# An antibody Fv against a YcfA family protein

The binder covers a patch of a YcfA family protein where strands lie between a helix and neighbouring loops. The strands offer valines and a tyrosine for packing, while the helix and loops place charged and polar groups around them.

Target sequence: MKLPVLKAKDVIATLEKLGFQVDHVTGSHYIMRHPDGRRAVVPCHANKDVKQGVLRSIIRQAGINLEEFKKLV

Starting Fv: VH: QVQLVESGGGVVRPGRSLRLSCAASGFTFSDYDMNWVRQAPGKGLEWVAYIMFTGRLIYYRDSVKGRFTISRDDSKNTLYLQMNSLRTEDTAVYYCARNDYPSSDDEDGEDGIRVWGLGTTVTVSS VL: DIVMTQSPLSLSVTPGEPASISCRSSQSLVDDDGDNFLDWYLQKPGHSPQLLIYLGSNRASGVPDRFSGSGSGTEYTLKISRVEAEDVGVYYCMQTLQAPLTFGQGTKLEIK

Structure prediction before any mutation:
């Protein structure tokens, strides 16, 4: 299944639609947390494409499948 | 060309307020996290405040927390620092500073605070 | 807060000779990926700070190769292999791992 090409700012916006909020920044990553305890790590480069492997990891951390993630983009 | 220009500094008595502005040009302001950094006369650099490009994360140094408010208006390409209840120890040159995160974690890129304004001077004295 | 301590605070160097400035942090500046979140800045007299080194050892664009950064964890060093007159100013290390961002005290470099 092909992952979409998304910028970090788009990934953050999508995670926010899923109920995640930015919790803090450490190094060059934003740490996002959901009230149910889920955690996702997003690179700080707002206008740069997120590498496919990193995006796959973020989707896994968000606990949803690719189809659900794409609907919210 | 990339530029940050601060304004709003001045001489005020303790307990008064000032609002600093930082006009950004030559880059997409809404993509960048921003800082205020200050330097008291004859002293070292001191970080003051940070704001995420979305505005959702804001941090302050403890000594200004509750008195200073950082904000941004992306439609005007402007960063602000509202300084209330000013104290003599707030006397400094205030720099507007851009965080550079131009690359992903998986690629080489230049990080750090690469863009600084010329500074605006705040003097708090009786 | 992460405390940054520089040594020496003042340095007087003969032109053409090497210089070395150290910076120590109160806790590790290494993140989970192994990157060192430590920058070096130079503030020339009457000017705004300028970035020299980022992530411990990377020279910023336009910085001469006589400047090098090294170190890891809690100990970092800036070296100038041959000091020139234009290198005069105050050097600061800064940790960029977490807020509050913190600077060292500064090291004033002068030419003999």

All structures and binding effects here are computed predictions, not laboratory measurements. Binder residues are labelled heavy or light and numbered sequentially along each chain. Each trial makes a replacement in the reference, the best design so far.

## The loop edges and the strand face

Trial 1 makes light T96→K in CDR-L3, where the threonine only grazes target G27. In this binder, the replacement is predicted to leave binding essentially unaltered. Lysine grazes the same glycine, apparently finding no partner for its charge, and threonine stays.

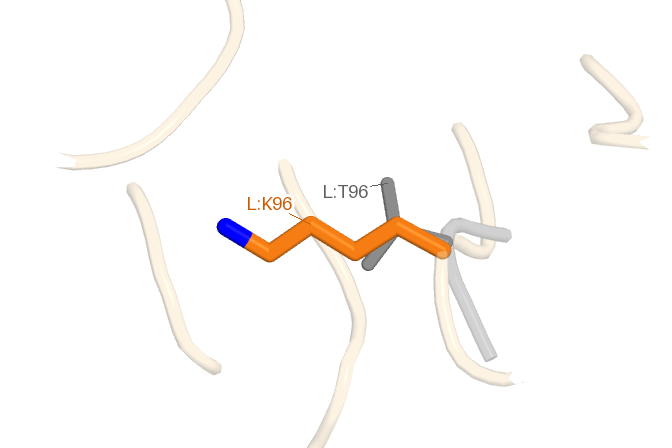
Light T96→K, with the old side chain in gray and the new one in orange; target residues, blue in these close-ups, are too distant to appear here. Throughout, dashed lines are the polar contacts of just the one model drawn; the text goes by what most predictions agree on, which may be fewer bonds.

Trial 2 makes heavy D105→G in CDR-H3, at an aspartate with no steady hold on the target. The variant's predicted affinity is similar to that of the reference. Glycine makes no lasting contact either, suggesting that the side chain is dispensable in this design. The reference is unchanged.

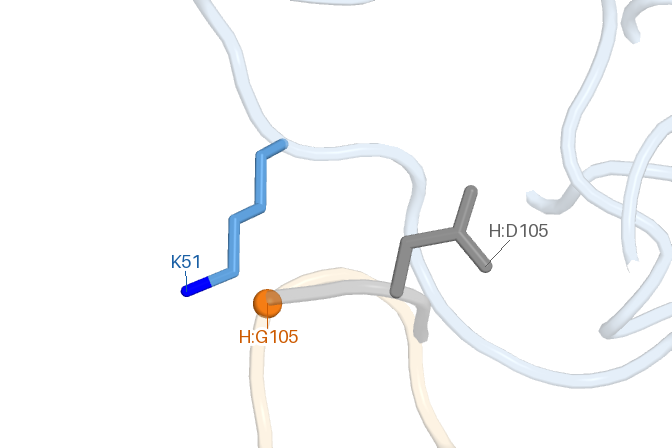
Heavy D105→G near target K51, with the old binder laid onto the new pose.

Trial 3 makes heavy M52→P in CDR-H2, where methionine rests against target V22 and Y30 on the strands. The variant seems, by prediction, to bind far less strongly than the reference and is dropped. No reliable bound arrangement emerges. Proline probably cannot fill the space occupied by methionine, and its ring may also strain the backbone.

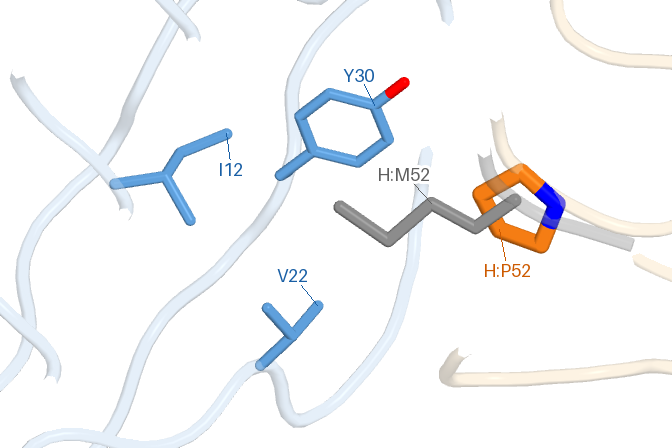
Heavy M52→P laid onto the earlier design's pose, with target I12, V22 and Y30.

Trial 4 makes heavy P102→Y in CDR-H3, where proline brushes target H45. With this replacement, the target is expected to find the Fv a tighter partner. Tyrosine still only brushes that histidine, but heavy D106 now lies against target K48. Removing proline's backbone constraint may let the loop settle differently. This variant becomes the reference.

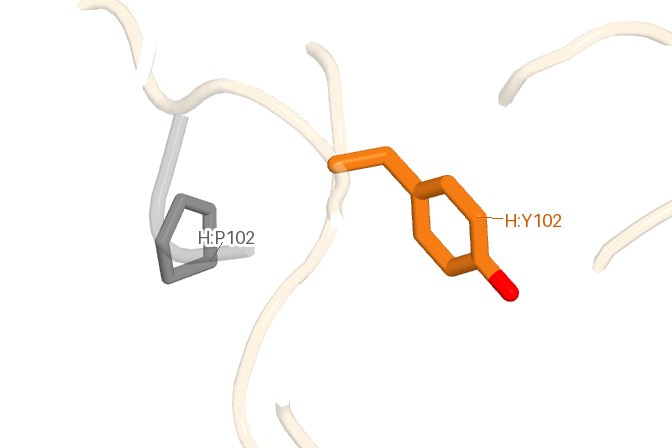
Heavy P102→Y, with the old binder laid onto the new pose and no target residue near enough to draw.

## Around target Y30 and its neighbouring loops

Trial 5 makes heavy D33→E in CDR-H1, lengthening an acid that hydrogen-bonds to target Y30. In this binder, the replacement greatly reduces predicted binding and is not kept. Glutamate retains the bond, but heavy D31 loses its hydrogen bond to target N47. Heavy Y59 takes over from heavy Y50 in packing against target V25, and light D33 gains a hydrogen bond to target H29. Accommodating the extra methylene probably shifts the surrounding interface.

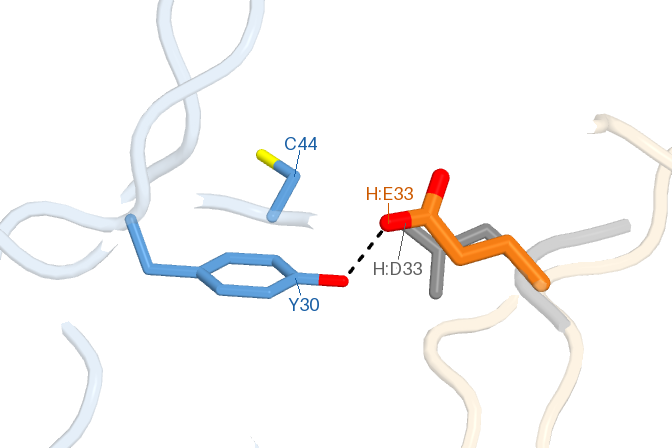
Heavy D33→E beside target Y30 and C44.

Trial 6 makes heavy D33→M, giving that same partner of target Y30 a nonpolar side chain. Computed affinity is far lower than for the reference, so aspartate stays. The variant cannot be placed on the target with confidence. Methionine is both longer and a poor hydrogen-bond acceptor, and either property could be responsible.

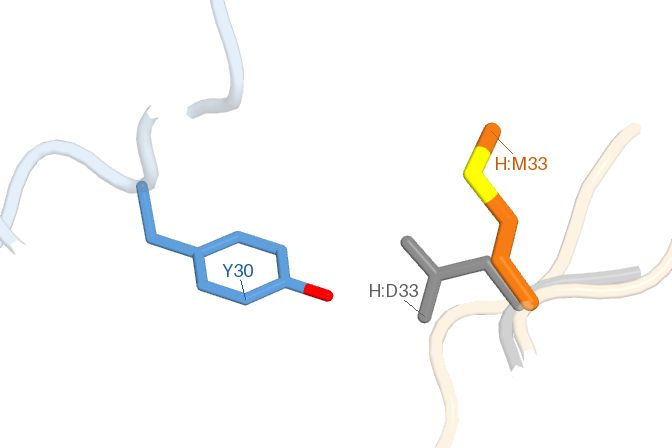
Heavy D33→M laid onto the earlier design's pose, with target Y30.

Trial 7 makes light D32→I in CDR-L1, where aspartate has no persistent target contact. The modelled variant appears to bind more strongly than the reference and takes its place. Isoleucine has no persistent contact either, so the contacts do not explain the gain.

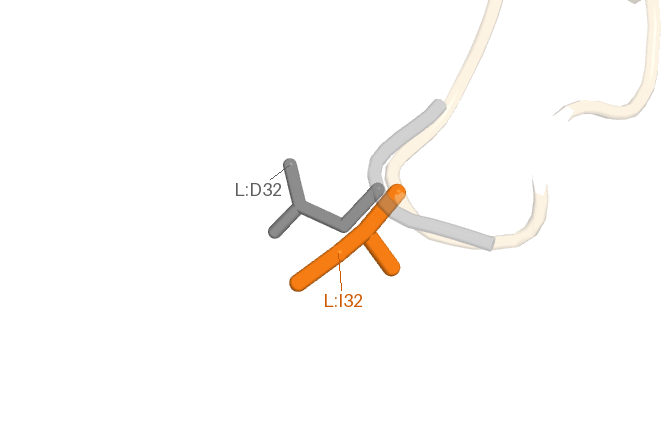
Light D32→I, with no target residue close enough to show.

Trial 8 makes heavy Y101→Q in CDR-H3, where tyrosine packs against target S28 and C44. If glutamine is built in, the target is predicted to find the Fv a much looser partner, and the reference stands. Glutamine reaches target C44 but not S28. Heavy S103 also leaves target H45, and heavy D105 trades its salt bridge to target K51 for a backbone hydrogen bond. The broad ring likely spans the two target loops and supports the rest of CDR-H3.

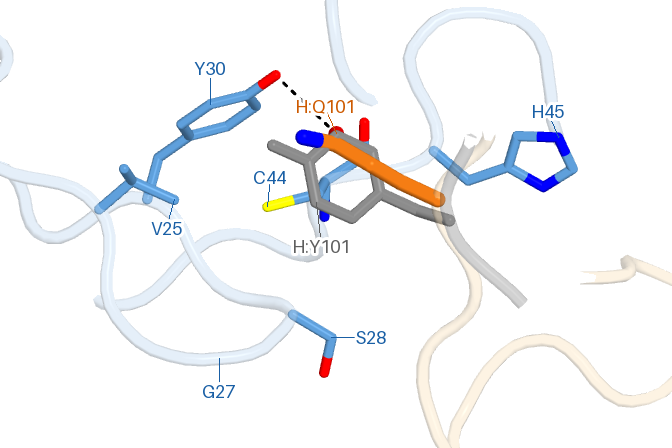
Heavy Y101→Q among target V25, G27, S28, Y30, C44 and H45.

## The target helix and the base of CDR-H3

Trial 9 makes heavy R56→E in CDR-H2, reversing the charge of a residue that lies against target E16 and forms a salt bridge with it. In this binder, the reversal makes little difference to predicted binding. Two negative charges now sit close together. Heavy S103 loses its packing with target H45 and heavy D105 its salt bridge to target K51, while light D33 gains a hydrogen bond to target H29. Perhaps water screens the charges beside the helix, making their pairing worth little. Arginine is retained.

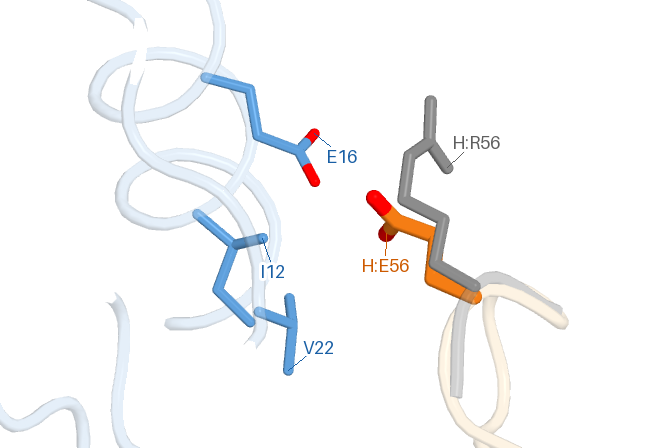
Heavy R56→E with target I12, E16 and V22.

Trial 10 makes heavy I113→L at the base of CDR-H3, where isoleucine makes no stable contact with the target. Predicted affinity is higher than for the reference, and leucine is carried forward. It too stays off the target, but contacts along the loop change. Heavy D108 replaces heavy D106 in a salt bridge to target K48, heavy D105 exchanges its salt bridge to target K51 for a backbone hydrogen bond, and heavy Y102 loses a backbone hydrogen bond to target H45. Altered branching may reposition the loop, though these exchanges give no clear reason for the gain.

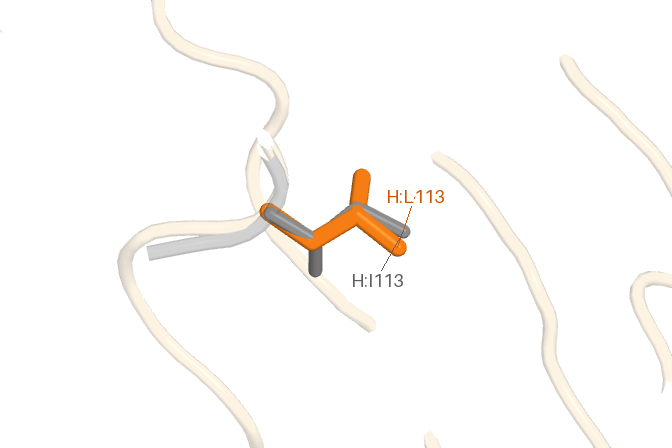
Heavy I113→L, with no target residue within drawing distance.

## Where the strands meet the helix

Trial 11 makes heavy D33→L, again at the aspartate bonded to target Y30. In the prediction, this variant seems to bind far more weakly than the reference, and it is set aside. Its bound position is uncertain. Leucine roughly resembles aspartate in shape but has no side-chain acceptor. Together with glutamate and methionine, it suggests that this site needs both short reach and polarity.

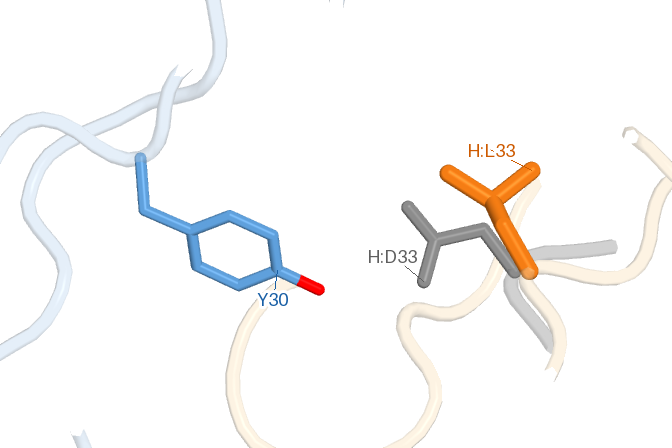
Heavy D33→L next to target Y30.

Trial 12 makes heavy M52→I, offering another hydrophobic residue where methionine touches target V22 and Y30. With isoleucine in place, the target is expected to find the Fv a far looser partner, so methionine remains. No dependable complex is obtained. Isoleucine, like proline, is shorter than methionine and bulky near the backbone, so reach and flexibility probably matter as well as hydrophobicity.

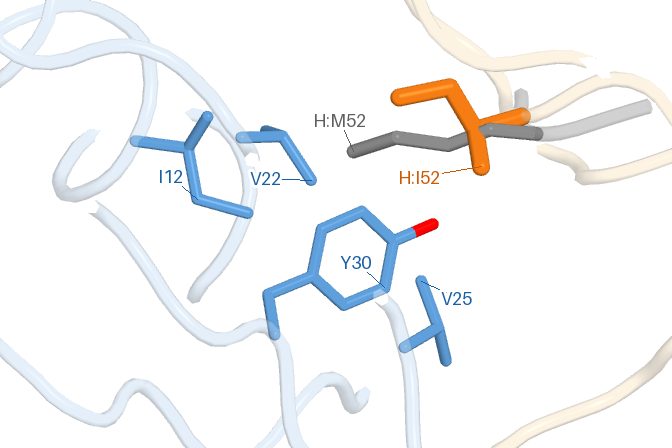
Heavy M52→I with target I12, V22, V25 and Y30.

Trial 13 makes heavy F53→K in CDR-H2, where the ring nestles among target K9, I12, Y30 and A46. In this binder, lysine sharply reduces computed binding and is not adopted. The variant's placement is too uncertain to assign contacts. A likely cause is the loss of ring packing, compounded by a positive charge in a largely nonpolar site beside target K9.

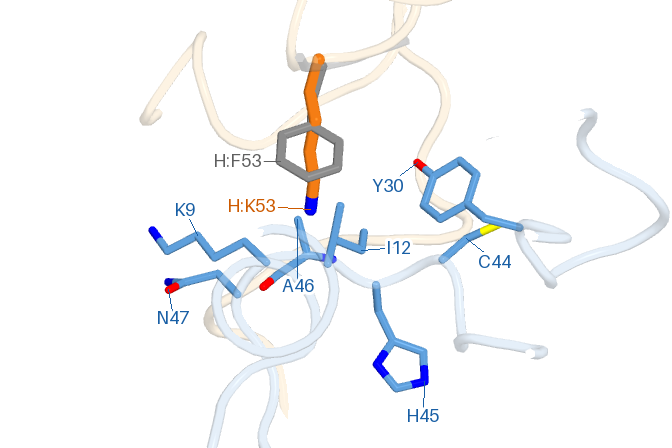
Heavy F53→K laid onto the earlier design's pose, with target residues including K9, I12, Y30 and A46.

## Along CDR-H3 and across to the helix

Trial 14 makes heavy N99→R at the start of CDR-H3, where asparagine has no regular contact with the target. The variant's modelled affinity is higher than that of the reference, and it becomes the new reference. Arginine only skims target G27, while heavy D106 regains its salt bridge to target K48. The benefit may therefore come indirectly, through the shape of this acidic loop.

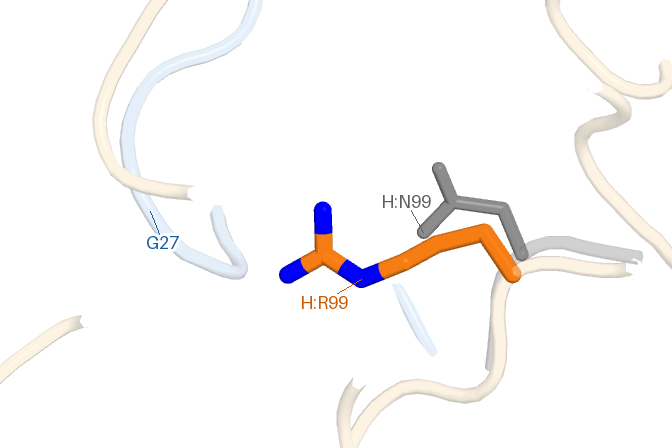
Heavy N99→R near target G27.

Trial 15 makes heavy S104→Q in CDR-H3, where serine hydrogen-bonds to target K51. The computed variant appears to bind about as strongly as the reference, which stays. Glutamine holds no steady contact, and the salt bridge between heavy D106 and target K48 disappears. These polar links probably contribute little, so that bridge alone is unlikely to explain trial 14.

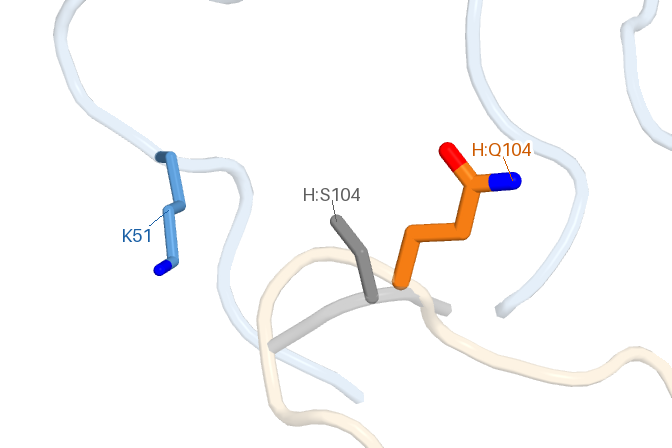
Heavy S104→Q near target K51.

Trial 16 makes heavy R56→K, at the arginine that packs and pairs with target E16. If lysine is introduced, the target is predicted to find the Fv a practically unchanged partner. Lysine preserves both the packing and the salt bridge, but since glutamate is also tolerated, charge here seems to matter little. The reference keeps arginine.

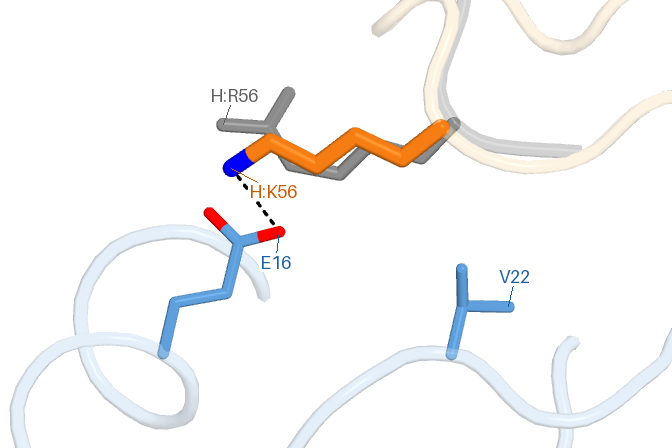
Heavy R56→K with target E16 and V22.

## The whole interface

The best design is heavy N99→R + heavy P102→Y + heavy I113→L + light D32→I. It is predicted to bind far better than the start, and its interface is modelled with confidence.

Final Fv: VH: QVQLVESGGGVVRPGRSLRLSCAASGFTFSDYDMNWVRQAPGKGLEWVAYIMFTGRLIYYRDSVKGRFTISRDDSKNTLYLQMNSLRTEDTAVYYCARRDYYSSDDEDGEDGLRVWGLGTTVTVSS VL: DIVMTQSPLSLSVTPGEPASISCRSSQSLVDIDGDNFLDWYLQKPGHSPQLLIYLGSNRASGVPDRFSGSGSGTEYTLKISRVEAEDVGVYYCMQTLQAPLTFGQGTKLEIK

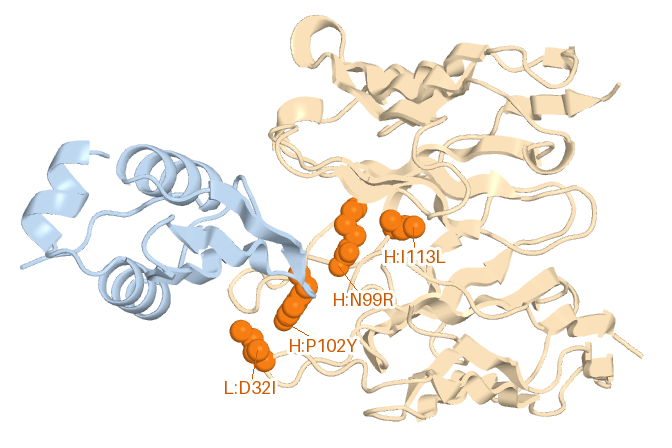
The whole final complex, with the target pale blue, the binder pale orange and the side chains that differ from the start as orange spheres.

The predictions favor a closely fitted core around target Y30: a short hydrogen-bond acceptor at heavy D33, a flexible, unbranched hydrophobic chain at heavy M52, and an aromatic ring at heavy F53. Another ring, heavy Y101, spans target S28 and C44. They argue against lengthening heavy D33 or making it nonpolar, putting proline or isoleucine at heavy M52, and exchanging the rings for the flexible polar side chains tried. Heavy D31, Y50, L57 and Y59 and light F37 and L97 also contact the target in both the starting and final designs, but their preferences are untested.

Outside that core, the predictions favor arginine at heavy 99, tyrosine at heavy 102, leucine at heavy 113 and isoleucine at light 32, all with little or no direct target contact. Individual polar links to target E16, K48 and K51 appear less important. For this target, the computed preference is to preserve the shape and chemistry of the core and to adjust the loops around it.